Researcher: The target is a DUF1569 domain-containing protein from Chitinophagaceae: MDNLFEPTTADVVISRLEKIQLTTQPRWGKMNAAQMMAHCQATFEVFFGEKRLKRGLPAILFGKMAKKKLFINKPWPKNLPTAREFKIADQRDMLQEKAKLVSLIKRFSTEGYMITETIHPFFGKMSSQEWAMFAYKHLDHHLTQFGA

The starting nanobody, numbered sequentially, is: EVQLLESGGGLVQAGDSLRLSCAASGRTSDIYEVGWFRQAPGKEREFVAAIQWRGGYTYYADSVKGRFTISRDNAKNTVYLQMNSLKPEDTAIYYCAAQTPKVVGYYPDEESYAYWGQGTQVTVSS

Computed backbone of the complex, before any changes:
């Protein structure tokens, strides 16, 4: 299973991001490319504690999904529900959002291992290795969404 | 190993301000985040505020947002909770607590805090 602690995996994900153009259309969903890139930042912001999730949100969106289903070696279902905190509906600058996302991916790949275990509001205990796999799967899902 | 010592509690009137301190010692380089919790008589202990040790990011419970400010003095390894516009509902024992990178919580739950102080009493009379 690919994970973002592997430098080659992080480089491939960044290369895929660079292929997405301002005009690239999603294969599904309502986000444009800039909004998708902003949306993907949230995973890393949560991991580093820079964005907090409130309890009480329906865990069916992600948290009631069995944690093991997130790590199967198959694509995630299209149009997965998104928690309100992660929805992006405003206008976004793609170059700015891409640069922010690339910076977060690089920071996670080099610094993320320093956190050994986390307590996720939806999935419970998650190791940093599980975060590295989840972050890859999440990015892969949205990159695939945009034909990348 | 991290040791935490709270101070600054006391008896005050509604509307007054009070500043709590949490002095950290021991392996303070291991601290990821320091938080304040409080426990009122007959109630469960609840989250108040937290600050990341390195990045300085802060988070507040809704009940104290706008009235309480958490801060850190890097030179003294001390975290402060400035409590303004105090209400009788703020009466509680206030505890500081620390997370390390071994376990980091993304909800402000007690489970992710490995080290705890003894607590300091805050009493707000009407």
């Amino acid at each position: 299973m690919d994970n973002l602690f592997e430098p080659t995996t992080a480089d491939v994900v960044i290369s895929r991001l660079e292929k997405i153009q301002l005009t690239t259309q999603p294969r599904w969903g309502k986000m444009n490319a800039a909004q998708m890139m902003a949306h993907c930042q949230a995973t890393f912001e949560v991991f580093f504690g820079e964005k907090r999730l409130k309890r009480g949100l329906p865990a069916i969106l992600f948290g009631k999904m069995a944690k093991k289903k997130l790590f199967i070696n198959k694509p995630w279902p299209k149009n997965l529900p998104t928690a309100r905190e992660f929805k992006i509906a405003d206008q976004r600058d793609m170059l700015q959002e891409k640069a922010k996302l690339v910076s977060l991916i690089k920071r996670f790949s080099t610094e993320g291992y320093m956190i050994t275990e986390t307590i996720h509001p939806f999935f419970g205990k998650m190791s940093s290795q599980e975060w590295a796999m989840f972050a890859y799967k999440h990015l892969d899902h949205h990159l695939t969404q945009f034909g990348a | 190993e991290v040791q935490l010592l709270e101070s600054g509690g006391g008896l005050v009137q509604a509307g007054d301000s009070l500043r709590l301190s949490c002095a950290a010692s021991g392996r303070t380089s291991d601290i990821y985040e320091v938080g304040w919790f409080r426990q009122a008589p007959g109630k469960e202990r609840e989250f108040v505020a937290a600050i990341q040790w390195r990045g300085g990011y802060t988070y507040y419970a809704d009940s104290v947002k706008g009235r309480f400010t958490i801060s850190r003095d890097n030179a003294k390894n001390t975290v402060y909770l400035q409590m303004n516009s105090l209400k009788p509902e703020d009466t509680a024992i206030y505890y500081c607590a620390a997370q390390t990178p071994k376990v980091v919580g993304y909800y402000p739950d007690e489970e992710s805090y490995a080290y705890w102080g003894q607590g300091t009493q805050v009493t707000v009379s009407s």

Modeller: Nothing here has been made or measured; all structures and binding effects are predictions.

Researcher: Does P101K, in the binder's CDR3, strengthen or weaken the complex?

Modeller: It is predicted to weaken it. Lysine replaces a rigid ring with a flexible, charged chain, but neither version can be placed reliably on the target, so contacts offer no explanation. The starting design remains the parent.

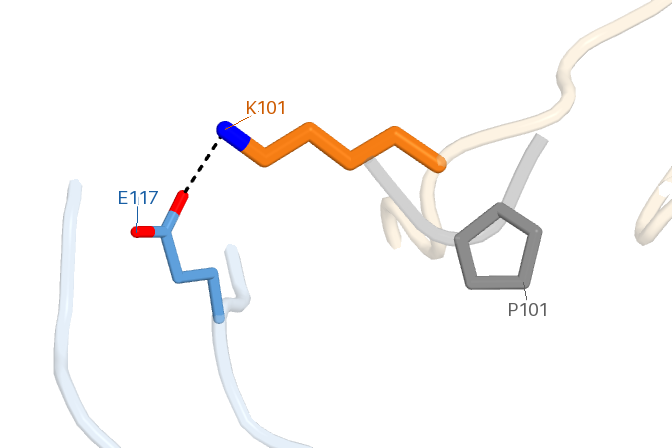
P101K near target E117, with the old binder laid onto the new pose, the old side chain gray, the new orange and target residues blue. Here and below, any dashes link polar atoms that lie close in one sampled model; the discussion ignores those that don't recur across predictions.

Researcher: How does E33I, in CDR1, fare against the parent?

Modeller: It fares better in the predictions and becomes the parent. The binder now settles into a defined position, although I33 makes no consistent target contact. Exchanging an acid for a branched hydrophobic residue may help indirectly, perhaps by supporting the binding loops.

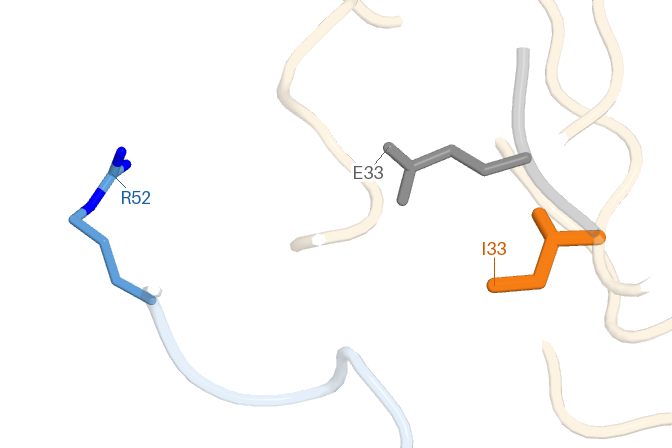
E33I, shown with target R52.

Researcher: Suppose V103R were present in CDR3. Would this be a poorer binder?

Modeller: No, it is predicted to be about as good, so valine stays. V103 rests against I119 in a target strand. Arginine only grazes target E117 and I119, and binder K102 loses its backbone hydrogen bond to E117, surprisingly without a clear cost.

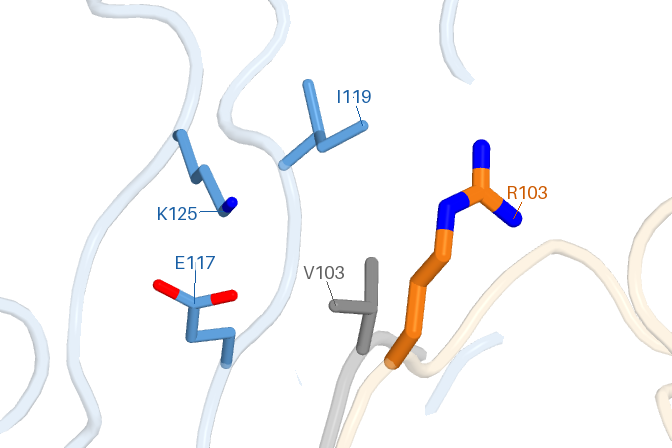
V103R, shown with target E117, I119 and K125.

Researcher: Does the D109G variant hold the target more tightly?

Modeller: Seemingly not; its predicted grip loosens. D109, in CDR3, forms a salt bridge with R52 in a target loop. With glycine the binder's placement becomes uncertain, suggesting that this charge pair helps anchor it. We keep aspartate.

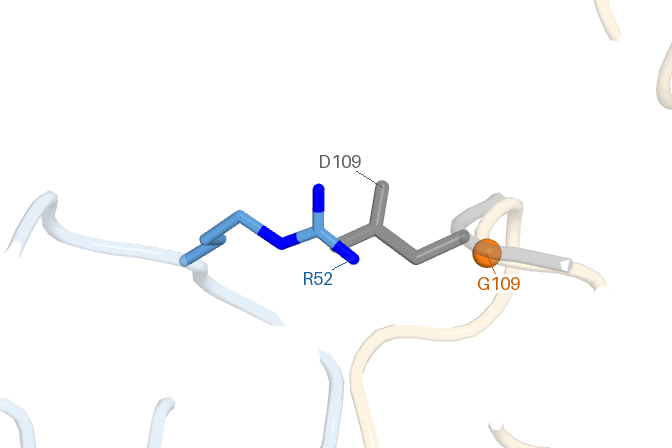
D109G, shown with target R52.

Researcher: How is binding affected by G55R, in CDR2?

Modeller: Positively, in the model, and it carries forward. Glycine has no steady contact, whereas arginine reaches a target helix, forming a salt bridge with E111 and lying against R107. Binder P101 also gains contact with target I115. These gains apparently outweigh the like charge of R107 and some losses: binder Y57 leaves target R107, and binder Y59 loses its hydrogen bond and packing with target E50.

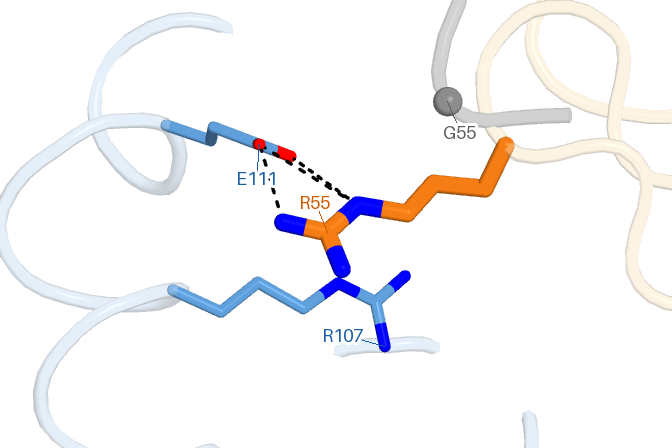
G55R, shown with target R107 and E111.

Researcher: Does D109W make the complex stronger or weaker?

Modeller: Weaker, by prediction, so the parent stands. Tryptophan lies against target R52 but cannot form aspartate's salt bridge. Together with the glycine result, this suggests that the negative charge matters more than filling the space.

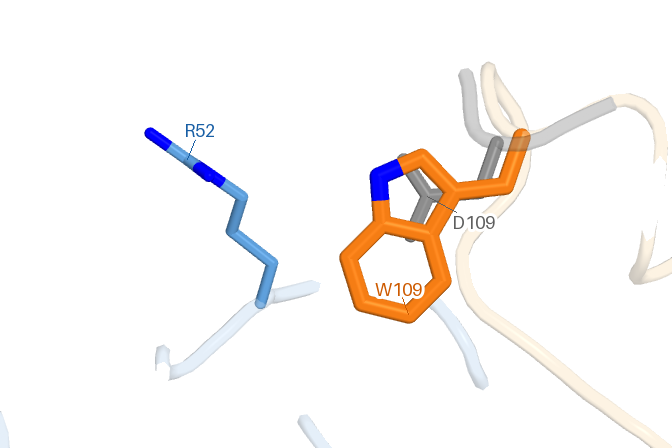
D109W, shown with target R52.

Researcher: How does R55N compare with the parent?

Modeller: Its predicted binding is worse, and arginine stays. The shorter, neutral asparagine only brushes target R107 and loses the salt bridge to E111. Relieving the like-charge pairing evidently does not compensate.

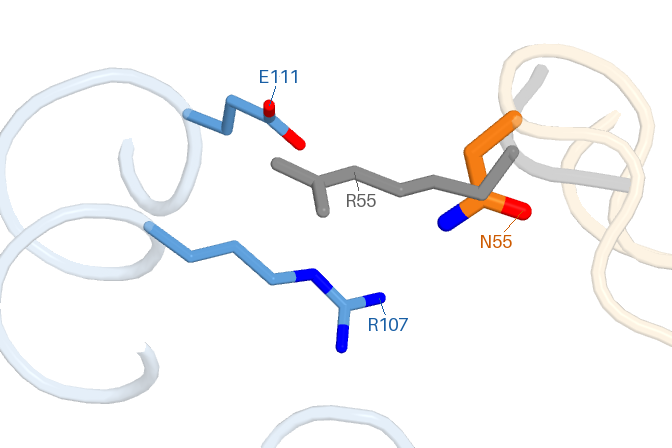
R55N, shown with target R107 and E111.

Researcher: Would K102N, in CDR3, make it a poorer binder?

Modeller: Yes, a far poorer one in the predictions, so we keep lysine. K102 makes a backbone-to-backbone hydrogen bond with target E117, and the variant has no dependable placement. Asparagine could make that same bond, so the contact alone does not explain the drop. It may favor a different loop shape.

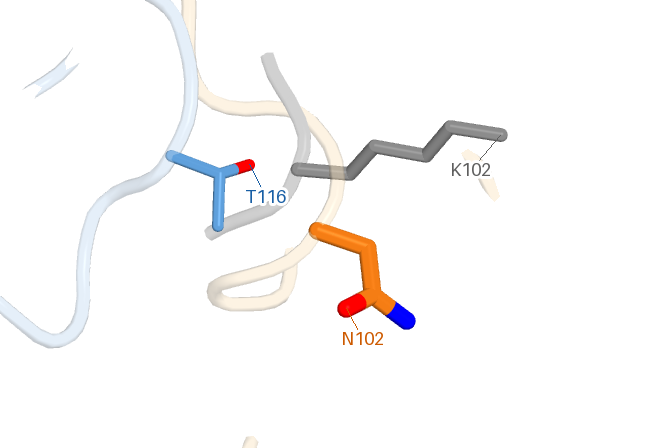
K102N, shown with target T116.

Researcher: Does Y32W, in CDR1, tighten the hold?

Modeller: Apparently not; the modelled hold loosens, and tyrosine stays. Both rings sit against target F48 and I115, but only tyrosine hydrogen-bonds to the backbone of F48. Its hydroxyl probably supplies something that a larger ring cannot replace.

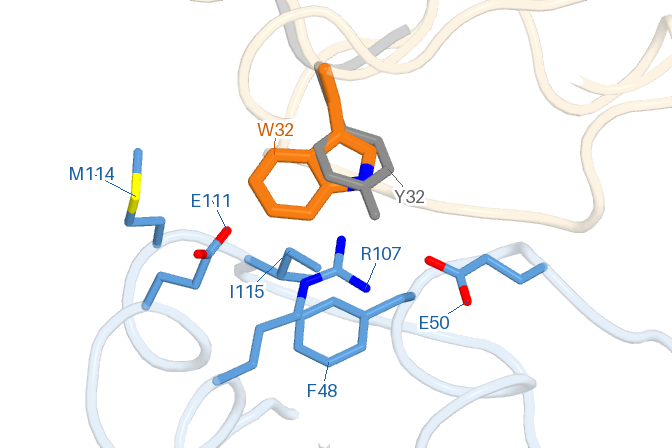
Y32W, with surrounding target residues including F48 and I115.

Researcher: What does R54S, in CDR2, do to binding?

Modeller: Very little, according to the predictions. Arginine leans against M114 on the target helix, while serine has no lasting contact, so that interaction seems dispensable. The parent keeps R54.

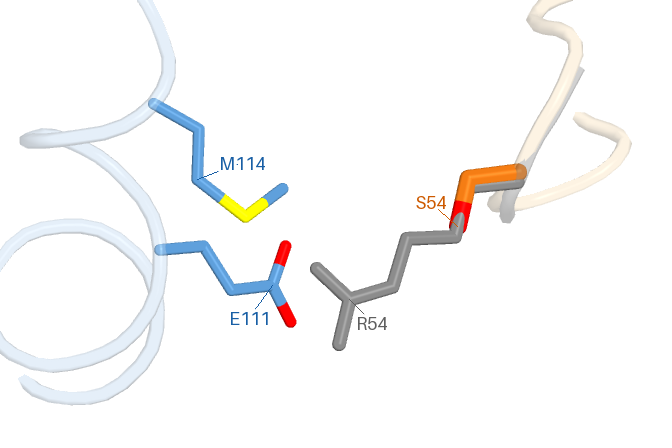
R54S, shown with target E111 and M114.

Researcher: Does P101F strengthen or weaken the complex?

Modeller: It strengthens the predicted complex and joins the parent. Like proline, phenylalanine touches target I115 and makes a backbone hydrogen bond with T116, but it also reaches M114. Binder Y32 gives up its contact with I115. The larger ring plausibly covers this hydrophobic patch better. Lysine's earlier result fits that reading, though it comes from a different parent.

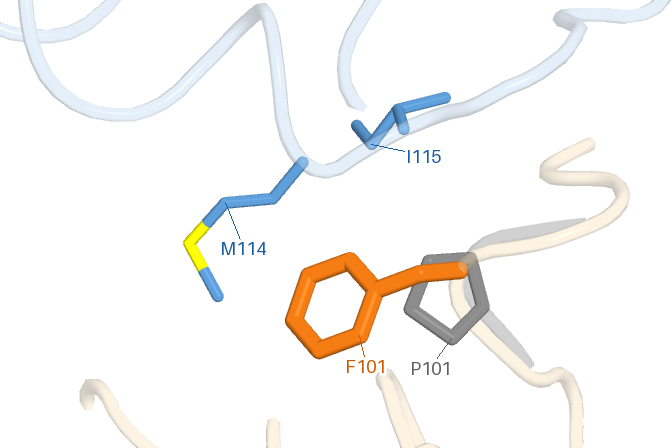
P101F, shown with target M114 and I115.

Researcher: How does Y106F, in CDR3, fare?

Modeller: Far worse in the model, so tyrosine stays. Y106 lies along the target loop at E50, K51 and R52, and with phenylalanine the binder has no trustworthy position. Only the hydroxyl is removed, which suggests that it matters, although the parent's contacts show no hydrogen bond to explain why.

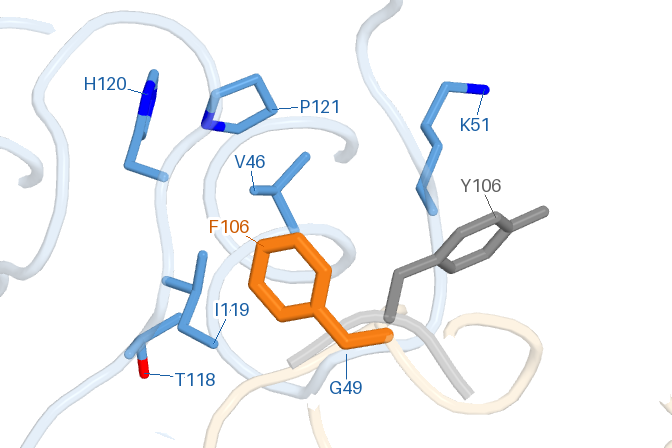
The Y106F variant laid onto the parent's pose, with nearby target residues including G49, K51 and I119.

Researcher: Suppose we had R55W. Would binding suffer?

Modeller: Yes, it is predicted to suffer greatly, and the parent is unchanged. Tryptophan touches and hydrogen-bonds to target E111, but the salt bridge and contact with target R107 disappear. Binder Y107 also loses its packing against target E50. A long, flexible cation seems to suit this spot better than a rigid, neutral ring.

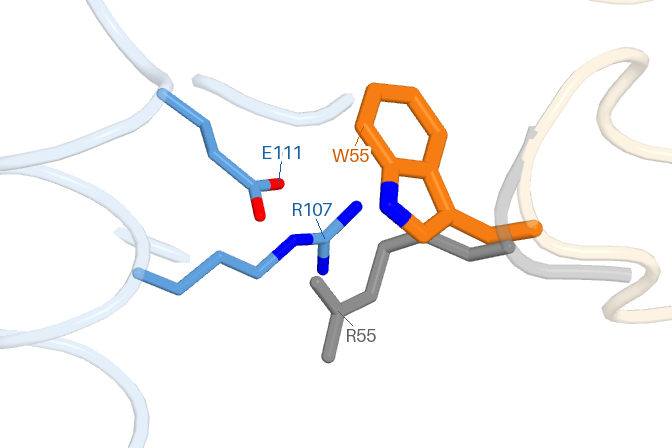
R55W, shown with target R107 and E111.

Researcher: Does P108G, in CDR3, give a tighter grip?

Modeller: Seemingly yes; the predicted grip tightens, making this the parent. Neither residue steadily touches the target, and binder R54 loses its packing against target M114, so contacts do not explain the gain. Glycine's flexibility might let its binder neighbors Y107 and D109 settle more comfortably.

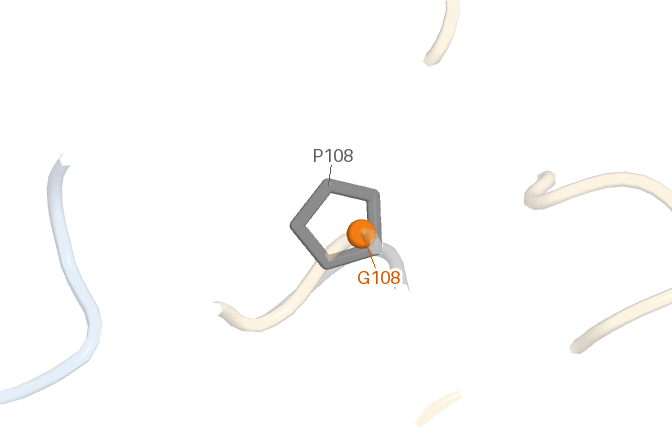
P108G, with no target residue close enough to be drawn.

Researcher: How is binding affected by R54Y?

Modeller: Hardly at all in the model, so arginine stays. R54 now only skims target M114, and tyrosine finds no stable contact. As with serine, this position appears to contribute little.

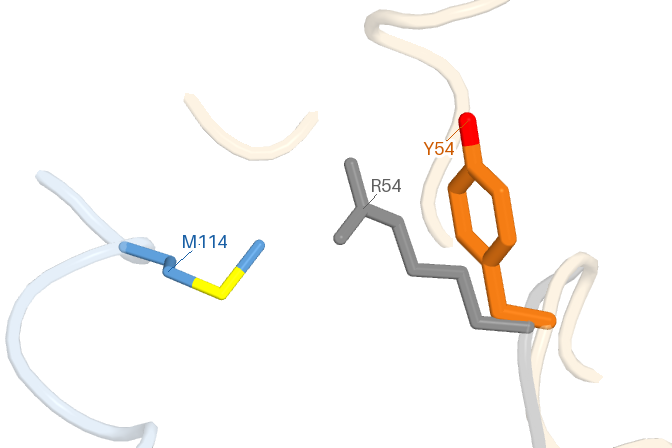
R54Y, shown with target M114.

Researcher: On this parent, does V103R strengthen or weaken the complex?

Modeller: It is computed to weaken it, and valine stays. Valine contacts target I119, while arginine lies against both I119 and E117 and forms a salt bridge with E117. The added contacts do not account for the decline, though ordering a long, flexible chain may offset their benefit. Arginine brings no predicted gain on either parent.

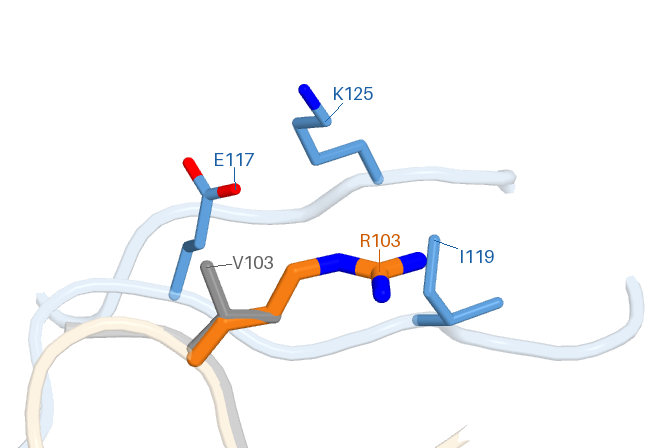
V103R on the current parent, shown with target E117, I119 and K125.

Researcher: How does Y106E compare with the parent?

Modeller: It fares far worse in the predictions and is dropped. Tyrosine spans target E50, K51 and R52, whereas glutamate leaves the binder's placement unresolved, even with those basic residues to pair with. Taken with phenylalanine, this suggests that the site needs both ring and hydroxyl.

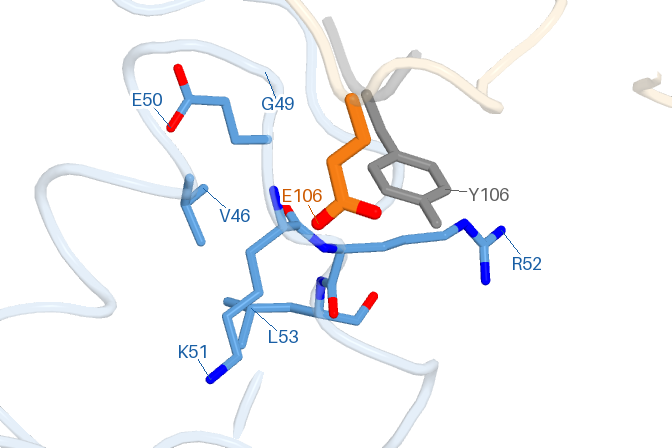
The Y106E variant laid onto the parent's pose, with nearby target residues including E50, K51 and R52.

Researcher: Which design is best overall?

Modeller: The one carrying E33I, G55R, P101F and P108G, which has a confidently modelled interface and is predicted to bind far better than the start: EVQLLESGGGLVQAGDSLRLSCAASGRTSDIYIVGWFRQAPGKEREFVAAIQWRRGYTYYADSVKGRFTISRDNAKNTVYLQMNSLKPEDTAIYYCAAQTFKVVGYYGDEESYAYWGQGTQVTVSS

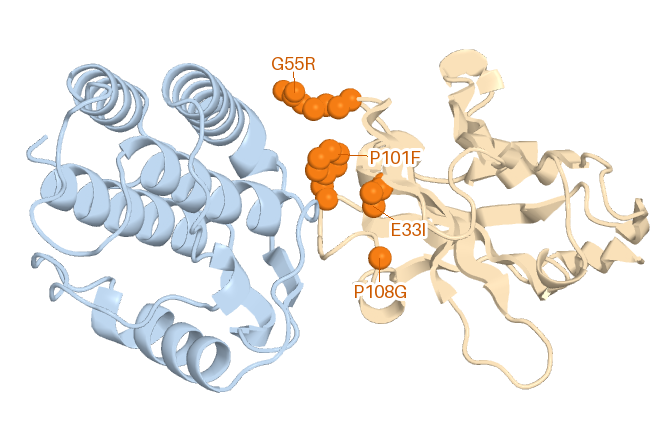
The final complex, with the target pale blue, the binder pale orange and side chains that differ from the start as orange spheres.

Researcher: What does this target want from a binder?

Modeller: The predictions favor a CDR3 that pairs backbone to backbone with the target: F101 with target T116, K102 with target E117, and V104 with target E117 and I119. They favor keeping lysine at 102, with hydrophobic side chains around it: F101 over target M114 and I115, V103 against I119, and V104 against I115.

Around the target's F48 to R52 stretch, they favor binder tyrosines at 32 and 106 and an acid at 109 facing target R52. Binder Y107 adds a backbone hydrogen bond to target G49, and binder Q52 hydrogen-bonds to target E50 and R107, though neither is varied here. Binder position 55 does best with arginine, reaching target E111. Isoleucine at 33 and glycine at 108 seem to help indirectly, while 54 tolerates quite different side chains.

The predictions argue against removing the charges at binder positions 55 and 109, replacing Y32 or Y106 even with another aromatic, or putting asparagine at 102. They also discourage arginine at 103, where an extra salt bridge brings no predicted benefit.